Our target is an SH3 domain-containing protein from Paracoccus tegillarcae, with this sequence: MRRAHVSALLALTIATGCAAGSGAVVKGAGSDDLLKLRGGPGLDQEIIIGLPDGARLTRQNCVTNNGKVWCWVFLTEKPSVSGYVSADYLAHR

We start from this 88-residue minibinder: QKEEIVKGAFKSLKKAVKKYKKKKLSKKELWKYLYPFRLFLEDVIEDKEARKVAIKELEKMIKEFKKKGIDKEILSVLKFSLRRHKKA

Backbone model:
């Protein structure tokens, strides 16, 4: 069940749009806390979930709010889980 | 049975939160537990009957956790999930 769910959808998507959907991985700052996925670009925005280090994301548009960069992302393996994260904690690839 | 699977996931989260309140689980460990729970709830949305059970369980858990003074950030996850399930 989970095997087919995870594998098939993402393989098809990769073939079509490498520049629009940058691969990113969560990289925590000293492993004290998880990176918060939020409903909007700011620390005052509701928290959707905490993302563990190593979570694979597809990064889309970014905005600057009060000097901080926030990017809209979705979980590469479950795209319905989406929202804003601080760009400070994203590594490419 | 779908009802039992959904209720089981909520029971498991309730146990993790109880350990957290007793300082037998760190905040970071609780957040790591919440991650697969939130992913499970995304699967639940697709099944109408399972979604109905999850809405009831979320409402009950949010009410209970508010009384216990559970962190606003943890409540935010549950409240977001409830809104998402109701819109489906």
């Amino acid at each position: 069940m989970r095997r087919a769910h995870v594998s098939a959808l993402l393989a098809l998507t990769i073939a079509t749009g490498c520049a629009a959907g940058s691969g990113a991985v969560v990289k925590g700052a000293g492993s004290d806390d998880l990176l918060k996925l939020r409903g909007g670009p700011g620390l005052d925005q509701e928290i959707i979930i905490g993302l563990p280090d190593g979570a694979r994301l597809t990064r889309q548009n970014c905005v600057t709010n009060n000097g901080k960069v926030w990017c809209w992302v979705f979980l590469t393996e479950k795209p319905s889980v989406s929202g804003y994260v601080s760009a400070d904690y994203l590594a490419h690839r | 049975q779908k009802e039992e699977i959904v209720k089981g996931a909520f029971k498991s989260l309730k146990k993790a939160v109880k350990k957290y309140k007793k300082k037998k689980l760190s905040k970071k460990e609780l957040w790591k537990y919440l991650y697969p729970f939130r992913l499970f709830l995304e699967d639940v949305i697709e099944d109408k009957e399972a979604r109905k059970v999850a809405i009831k369980e979320l409402e009950k858990m949010i009410k209970e956790f508010k009384k216990k003074g559970i962190d606003k950030e943890i409540l935010s996850v549950l409240k977001f999930s409830l809104r998402r399930h109701k819109k489906a």

The site centers on the target's Ile48, Ile49, Gly50 and Leu51, a greasy stretch of strand, with Ile47, Pro52 and Leu75 close by. Around it lie loops carrying Asp32, Asp33, Leu34, Glu46 and Lys78. The binder meets this surface with helices 2 and 4.

All the structures and binding effects here are model predictions, not experimental findings. Each trial makes its swaps on the best design so far, which I'll call the template.

## Trial 1: positions 31 and 76

We change tryptophan 31 to phenylalanine and serine 76 to glutamine. The tryptophan lies against the target's Leu34, Lys36, Ile47 and Gly50, while the serine hydrogen-bonds to the Ile47 backbone. Swap these in and the binder ends up weaker in the prediction.

The glutamine keeps that bond and reaches the target's Glu46, but the smaller ring loses Leu34 and Gly50. Lost coverage may be the cost, though either swap could be responsible.

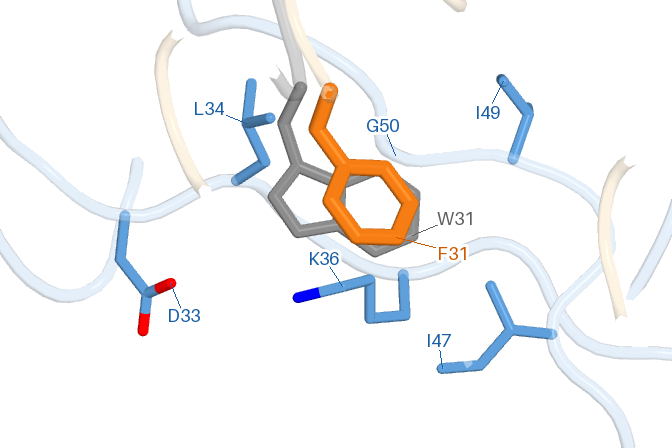
Tryptophan 31 to phenylalanine, with the old side chain gray, the new one orange, and target residues including Leu34, Lys36 and Ile47 blue. The close-ups each come from a single predicted structure, whose polar contacts are dashed; the description keeps to bonds found in a majority of the models.

## Trial 2: position 77

Now take valine 77 to phenylalanine. The valine, on helix 4, rests on the target's Ile49. Compared with the template, this binder shows a loss of predicted affinity.

The ring still touches Ile49, and new contacts appear along helix 2. Perhaps the extra bulk shifts how the binder sits.

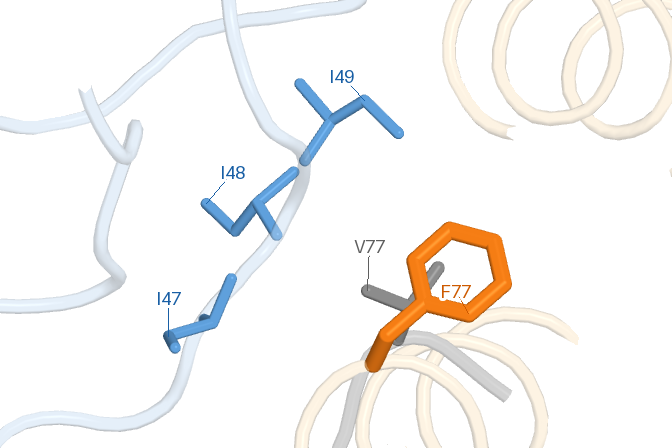
Valine 77 to phenylalanine, beside the target's Ile47, Ile48 and Ile49.

## Trial 3: position 77 again

At the same contact with the target's Ile49, we try valine 77 to asparagine. This variant is predicted to engage the target far less strongly than the template does.

No reliable bound arrangement emerges. A polar amide among isoleucines would probably give up water without finding hydrogen-bond partners.

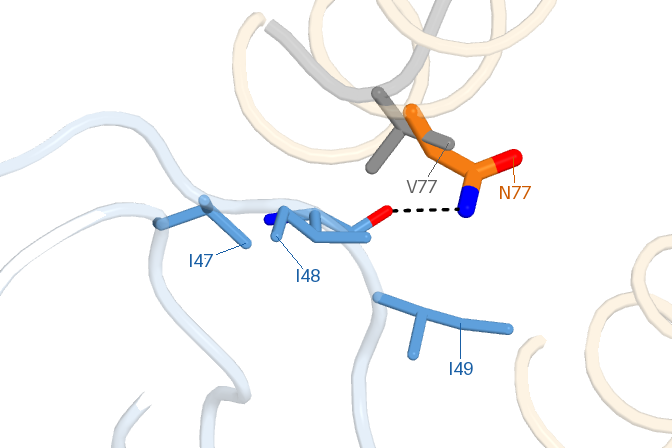
Valine 77 to asparagine, with the target's Ile47, Ile48 and Ile49.

## Trial 4: position 32

Next is lysine 32 to glutamate, reversing a charge on helix 2 where the binder touches the target's Leu34. In terms of predicted binding, this is an improvement, and it becomes the template.

The glutamate touches the same leucine, so contacts don't explain the gain. It might ease charge repulsion within this lysine-rich binder.

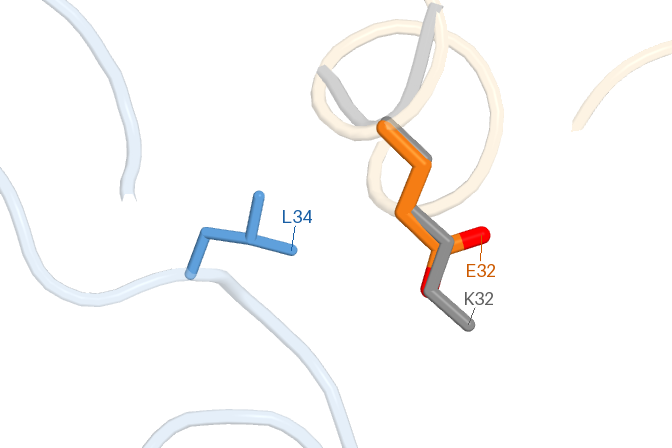
Lysine 32 to glutamate, next to the target's Leu34.

## Trial 5: positions 28 and 77

Here we pair lysine 28 to arginine with valine 77 to isoleucine. The lysine hydrogen-bonds to the backbone of the target's Gly30 and touches Ser31, Asp32 and Leu34; the valine sits on Ile49. Basically, the pair pushes predicted binding downward.

The arginine bonds to the target's Ser31 backbone instead, and the isoleucine only grazes Ile47 through Ile49. Both swaps preserve the chemistry, so shape may matter at one or both positions.

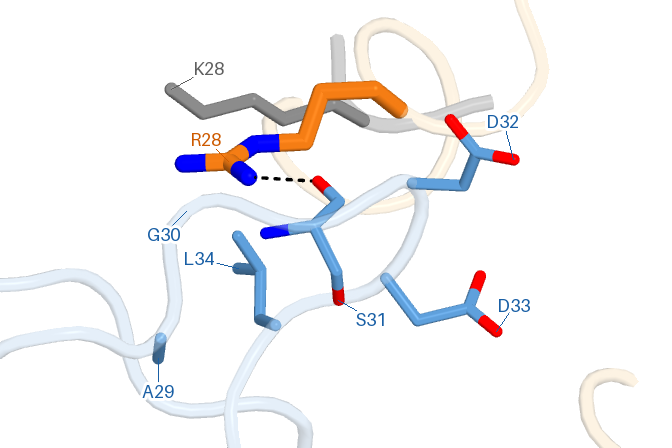
Lysine 28 to arginine, along the target's loop from Ala29 to Leu34.

## Trial 6: position 83

Consider arginine 83 to isoleucine, at the helix 4 residue that forms a salt bridge with the target's Glu46. Make this swap and we get a weaker binder, by the model's account.

The isoleucine finds no lasting contact. It is short and uncharged, so the missing salt bridge is the likely reason.

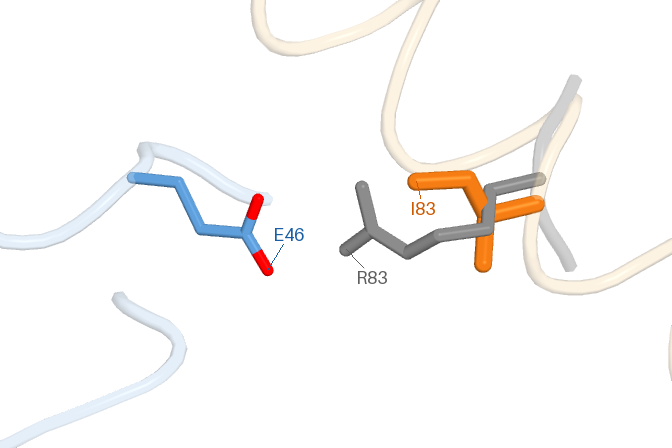
Arginine 83 to isoleucine, near the target's Glu46.

## Trial 7: position 80

We turn to phenylalanine 80 to asparagine, replacing a ring that leans on the target's Ile48. Against the template, this binder shows essentially no change in predicted affinity, and the template stays.

The asparagine still touches Ile48 and adds a hydrogen bond to the target's Glu46. That bond plausibly makes up for the lost greasy surface.

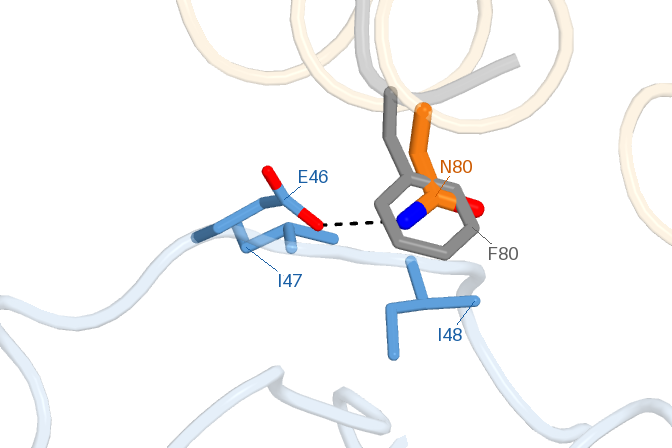
Phenylalanine 80 to asparagine, with the target's Glu46, Ile47 and Ile48.

## Trial 8: positions 35 and 83

The swaps are tyrosine 35 to leucine and arginine 83 to glutamate. The tyrosine covers the target's Leu51, Pro52 and Leu75, and the arginine pairs with Glu46. This variant is expected to engage the target much less strongly than the template.

The leucine retains only Pro52, while the new glutamate makes no stable contact and carries the same charge as Glu46. Both changes probably contribute.

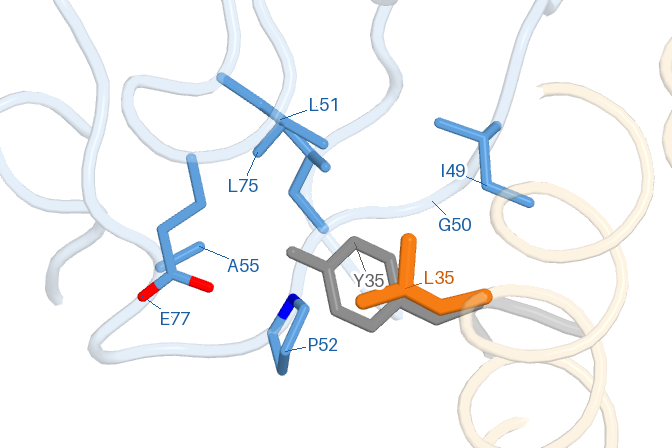
Tyrosine 35 to leucine, over the target's Leu51, Pro52 and Leu75.

## Trial 9: positions 35 and 38

Now we try tyrosine 35 to phenylalanine with arginine 38 to isoleucine. On the target, the tyrosine meets Leu51, Pro52 and Leu75, and the arginine lies on Ile49. For computed binding, this is a step forward, and both swaps join the template.

The new residues keep those same partners. Removing a hydroxyl and a charge probably suits this nonpolar patch, although we can't divide the credit.

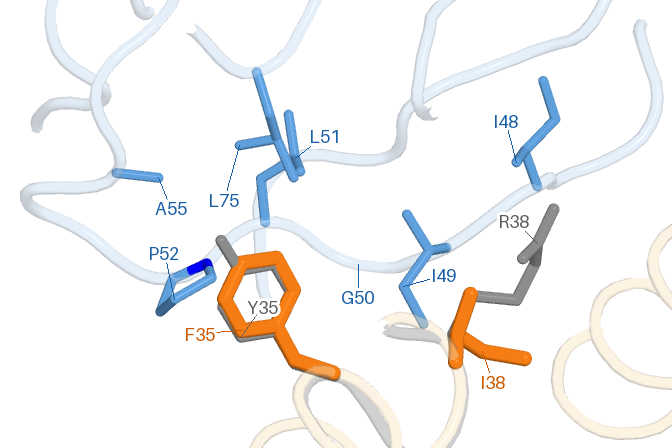
Tyrosine 35 to phenylalanine and arginine 38 to isoleucine, against the target's Ile49, Leu51, Pro52 and Leu75.

## Trial 10: positions 35 and 80

Take phenylalanine 35 to valine and phenylalanine 80 to tryptophan. The first ring covers the target's Leu51, Pro52 and Leu75; the second touches Glu46 and Ile48. Together, the swaps send modelled binding sharply down.

The model can't place this binder with confidence. Valine may be too short to span its patch, or tryptophan too large for its spot.

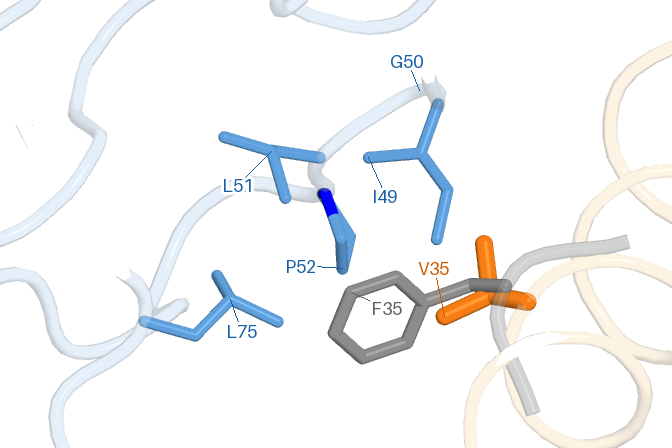
Phenylalanine 35 to valine, by the target's Leu51, Pro52 and Leu75.

## Trial 11: positions 32, 38 and 42

Along helix 2, we change glutamate 32 to tryptophan, isoleucine 38 to tryptophan and glutamate 42 to phenylalanine. The first two touch the target's Leu34 and Ile49, respectively; the third meets Lys78 and Val81 and hydrogen-bonds to Ser80. Put these in and the binder comes out far weaker in the prediction.

Its position on the target is uncertain. The large rings could crowd the interface, and phenylalanine cannot make the bond to Ser80.

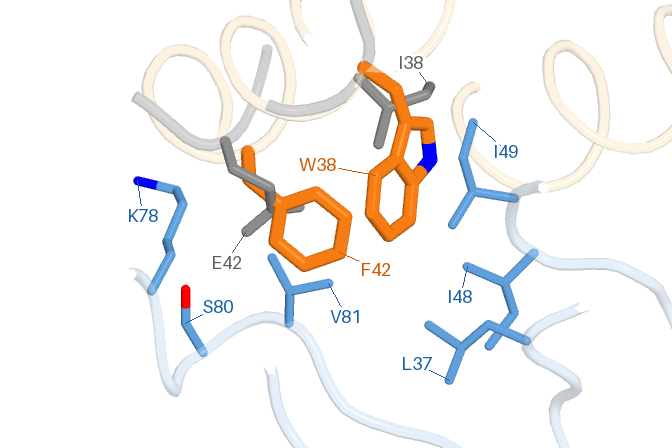
Glutamate 42 to phenylalanine and isoleucine 38 to tryptophan, with the target's Ile49, Lys78, Ser80 and Val81.

## Trial 12: positions 32 and 84

Next come glutamate 32 to methionine and arginine 84 to tyrosine. The glutamate touches the target's Leu34, and the arginine just brushes Ser80. Relative to the template, this binder loses predicted affinity.

The methionine adds the target's Pro52, while the tyrosine stays marginal. So an added contact needn't mean a gain; giving up either charge may cost more.

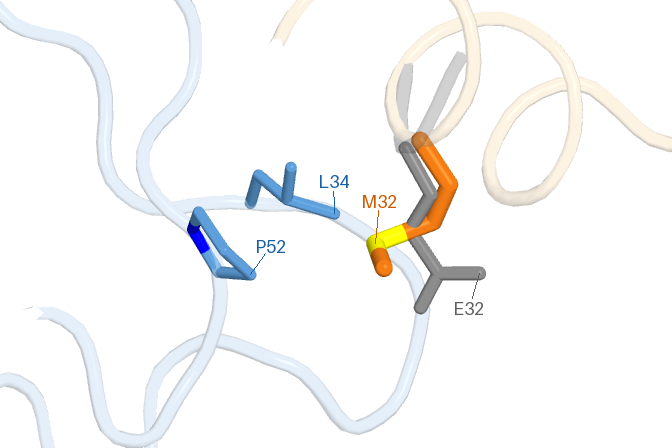
Glutamate 32 to methionine, near the target's Leu34 and Pro52.

## Trial 13: positions 31, 38 and 77

We combine tryptophan 31 to tyrosine, isoleucine 38 to leucine and valine 77 to leucine. The tryptophan spans the target's Leu34, Lys36, Ile47 and Gly50. The other two meet Ile49, with the valine also on Ile48. This variant is computed to engage the target far less strongly than the template.

There is no dependable complex to inspect. Each swap looks mild, but together they may spoil a close fit along the strand.

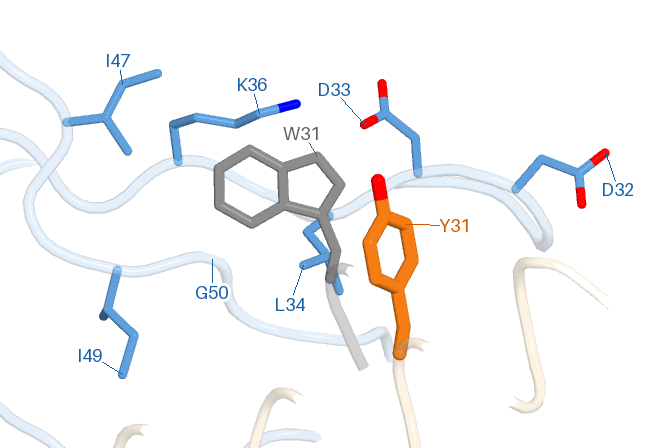
Tryptophan 31 to tyrosine, among the target's Leu34, Lys36, Ile47 and Gly50.

## Trial 14: positions 32, 35 and 77

Here it's glutamate 32 to glycine, phenylalanine 35 to tyrosine and valine 77 to glycine. On the target, these touch Leu34, the patch around Pro52, and Ile48 with Ile49, respectively. In predicted binding, this is a big step backward.

No convincing binding mode appears. Earlier templates accommodate tyrosine here, so I suspect the glycines, which remove packing and tend to loosen helices.

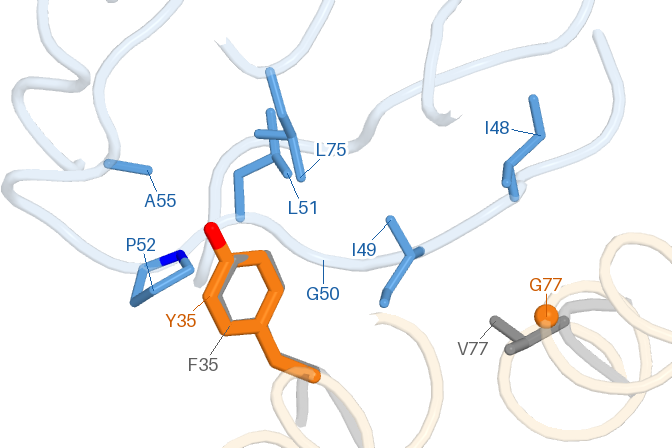
Phenylalanine 35 to tyrosine and valine 77 to glycine, facing the target's Ile48, Ile49, Leu51 and Pro52.

## Trial 15: positions 29, 73 and 80

The swaps are glutamate 29 to lysine, glutamate 73 to aspartate and phenylalanine 80 to histidine. Glu29 has no regular target partner. Glu73 touches the target's Ile47, close to its similarly charged Asp33, and Phe80 touches Glu46 and Ile48. Basically, the set moves predicted binding upward, and all three enter the template.

The lysine stays clear of the target, and the shorter aspartate hardly reaches Ile47, possibly easing repulsion from Asp33. The histidine keeps the ring's contacts and hydrogen-bonds to Glu46. Asparagine makes that bond without a gain, so we can't assume it explains this one.

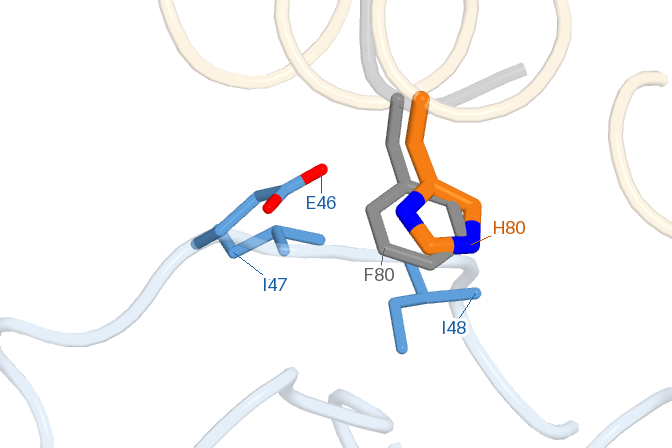
Phenylalanine 80 to histidine, beside the target's Glu46, Ile47 and Ile48.

## Trial 16: positions 2, 16 and 31

We try lysine 2 to leucine, alanine 16 to lysine and tryptophan 31 to methionine. The first two, on helix 1, make no sustained target contact. The tryptophan now hydrogen-bonds to the target's Asp33 and rests on Leu34, Lys36, Ile49 and Gly50. Swap these in and the binder is predicted to be much weaker.

The model settles on no trustworthy placement. Methionine lacks both the broad ring and its hydrogen-bond donor, though the helix 1 swaps could also disturb the fold.

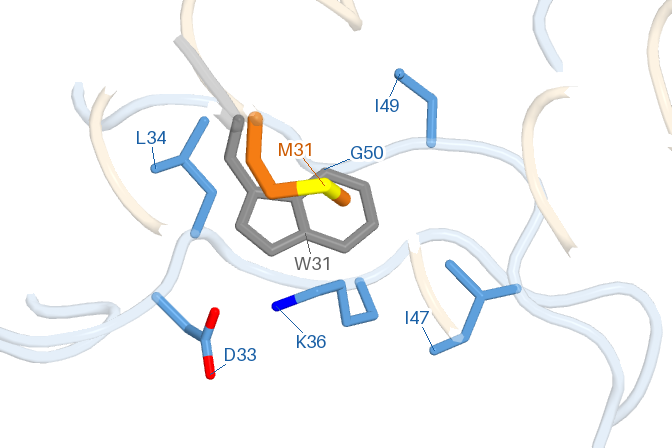
Tryptophan 31 to methionine, overlaid on the earlier design's pose, with the target's Asp33, Leu34, Lys36, Ile49 and Gly50.

## What this target wants

The best design comes from trial 15 and carries Lys29, Glu32, Phe35, Ile38, Asp73 and His80. It is predicted to bind far better than the start, with a confidently modelled interface.

Here is its sequence: QKEEIVKGAFKSLKKAVKKYKKKKLSKKKLWEYLFPFILFLEDVIEDKEARKVAIKELEKMIKEFKKKGIDKDILSVLKHSLRRHKKA

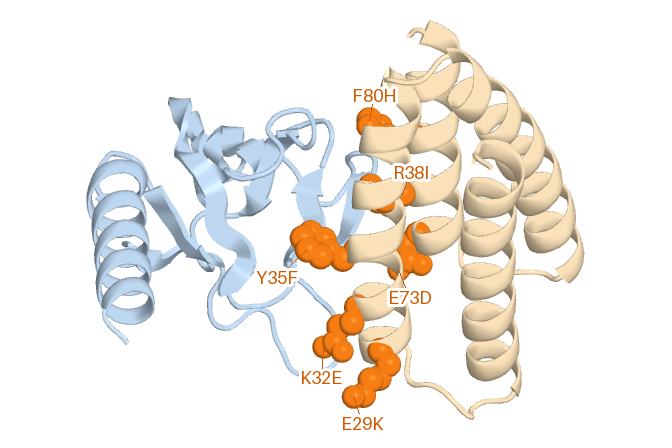
The final complex, with the target pale blue, the binder pale orange and the side chains that differ from the start as orange spheres.

The predictions favor a closely fitted nonpolar center. On the binder, that means a broad Trp31 by the target's Leu34 and Gly50, an aromatic Phe35 over Leu51, Pro52 and Leu75, and Ile38 with a compact Val77 on Ile49. Position 77 has the most direct evidence, while the others are tested only alongside other swaps.

At the edges, they favor matched polar partners. The binder's Arg83 pairs with the target's Glu46, which His80 also reaches, though position 80 tolerates other side chains. The binder's Glu42 and Asp43 meet the target's Ser80 and Lys78, its Ser76 bonds to the Ile47 backbone, and its Lys28 lies along the Asp32 loop. At binder position 32, glutamate is preferred to lysine.

The predictions argue against a bulky or polar residue at 77 and against removing the positive charge at 83. With less certainty, they also disfavor shrinking the rings at 31 and 35, crowding helix 2 with large aromatics, and putting glycines into the contact helices.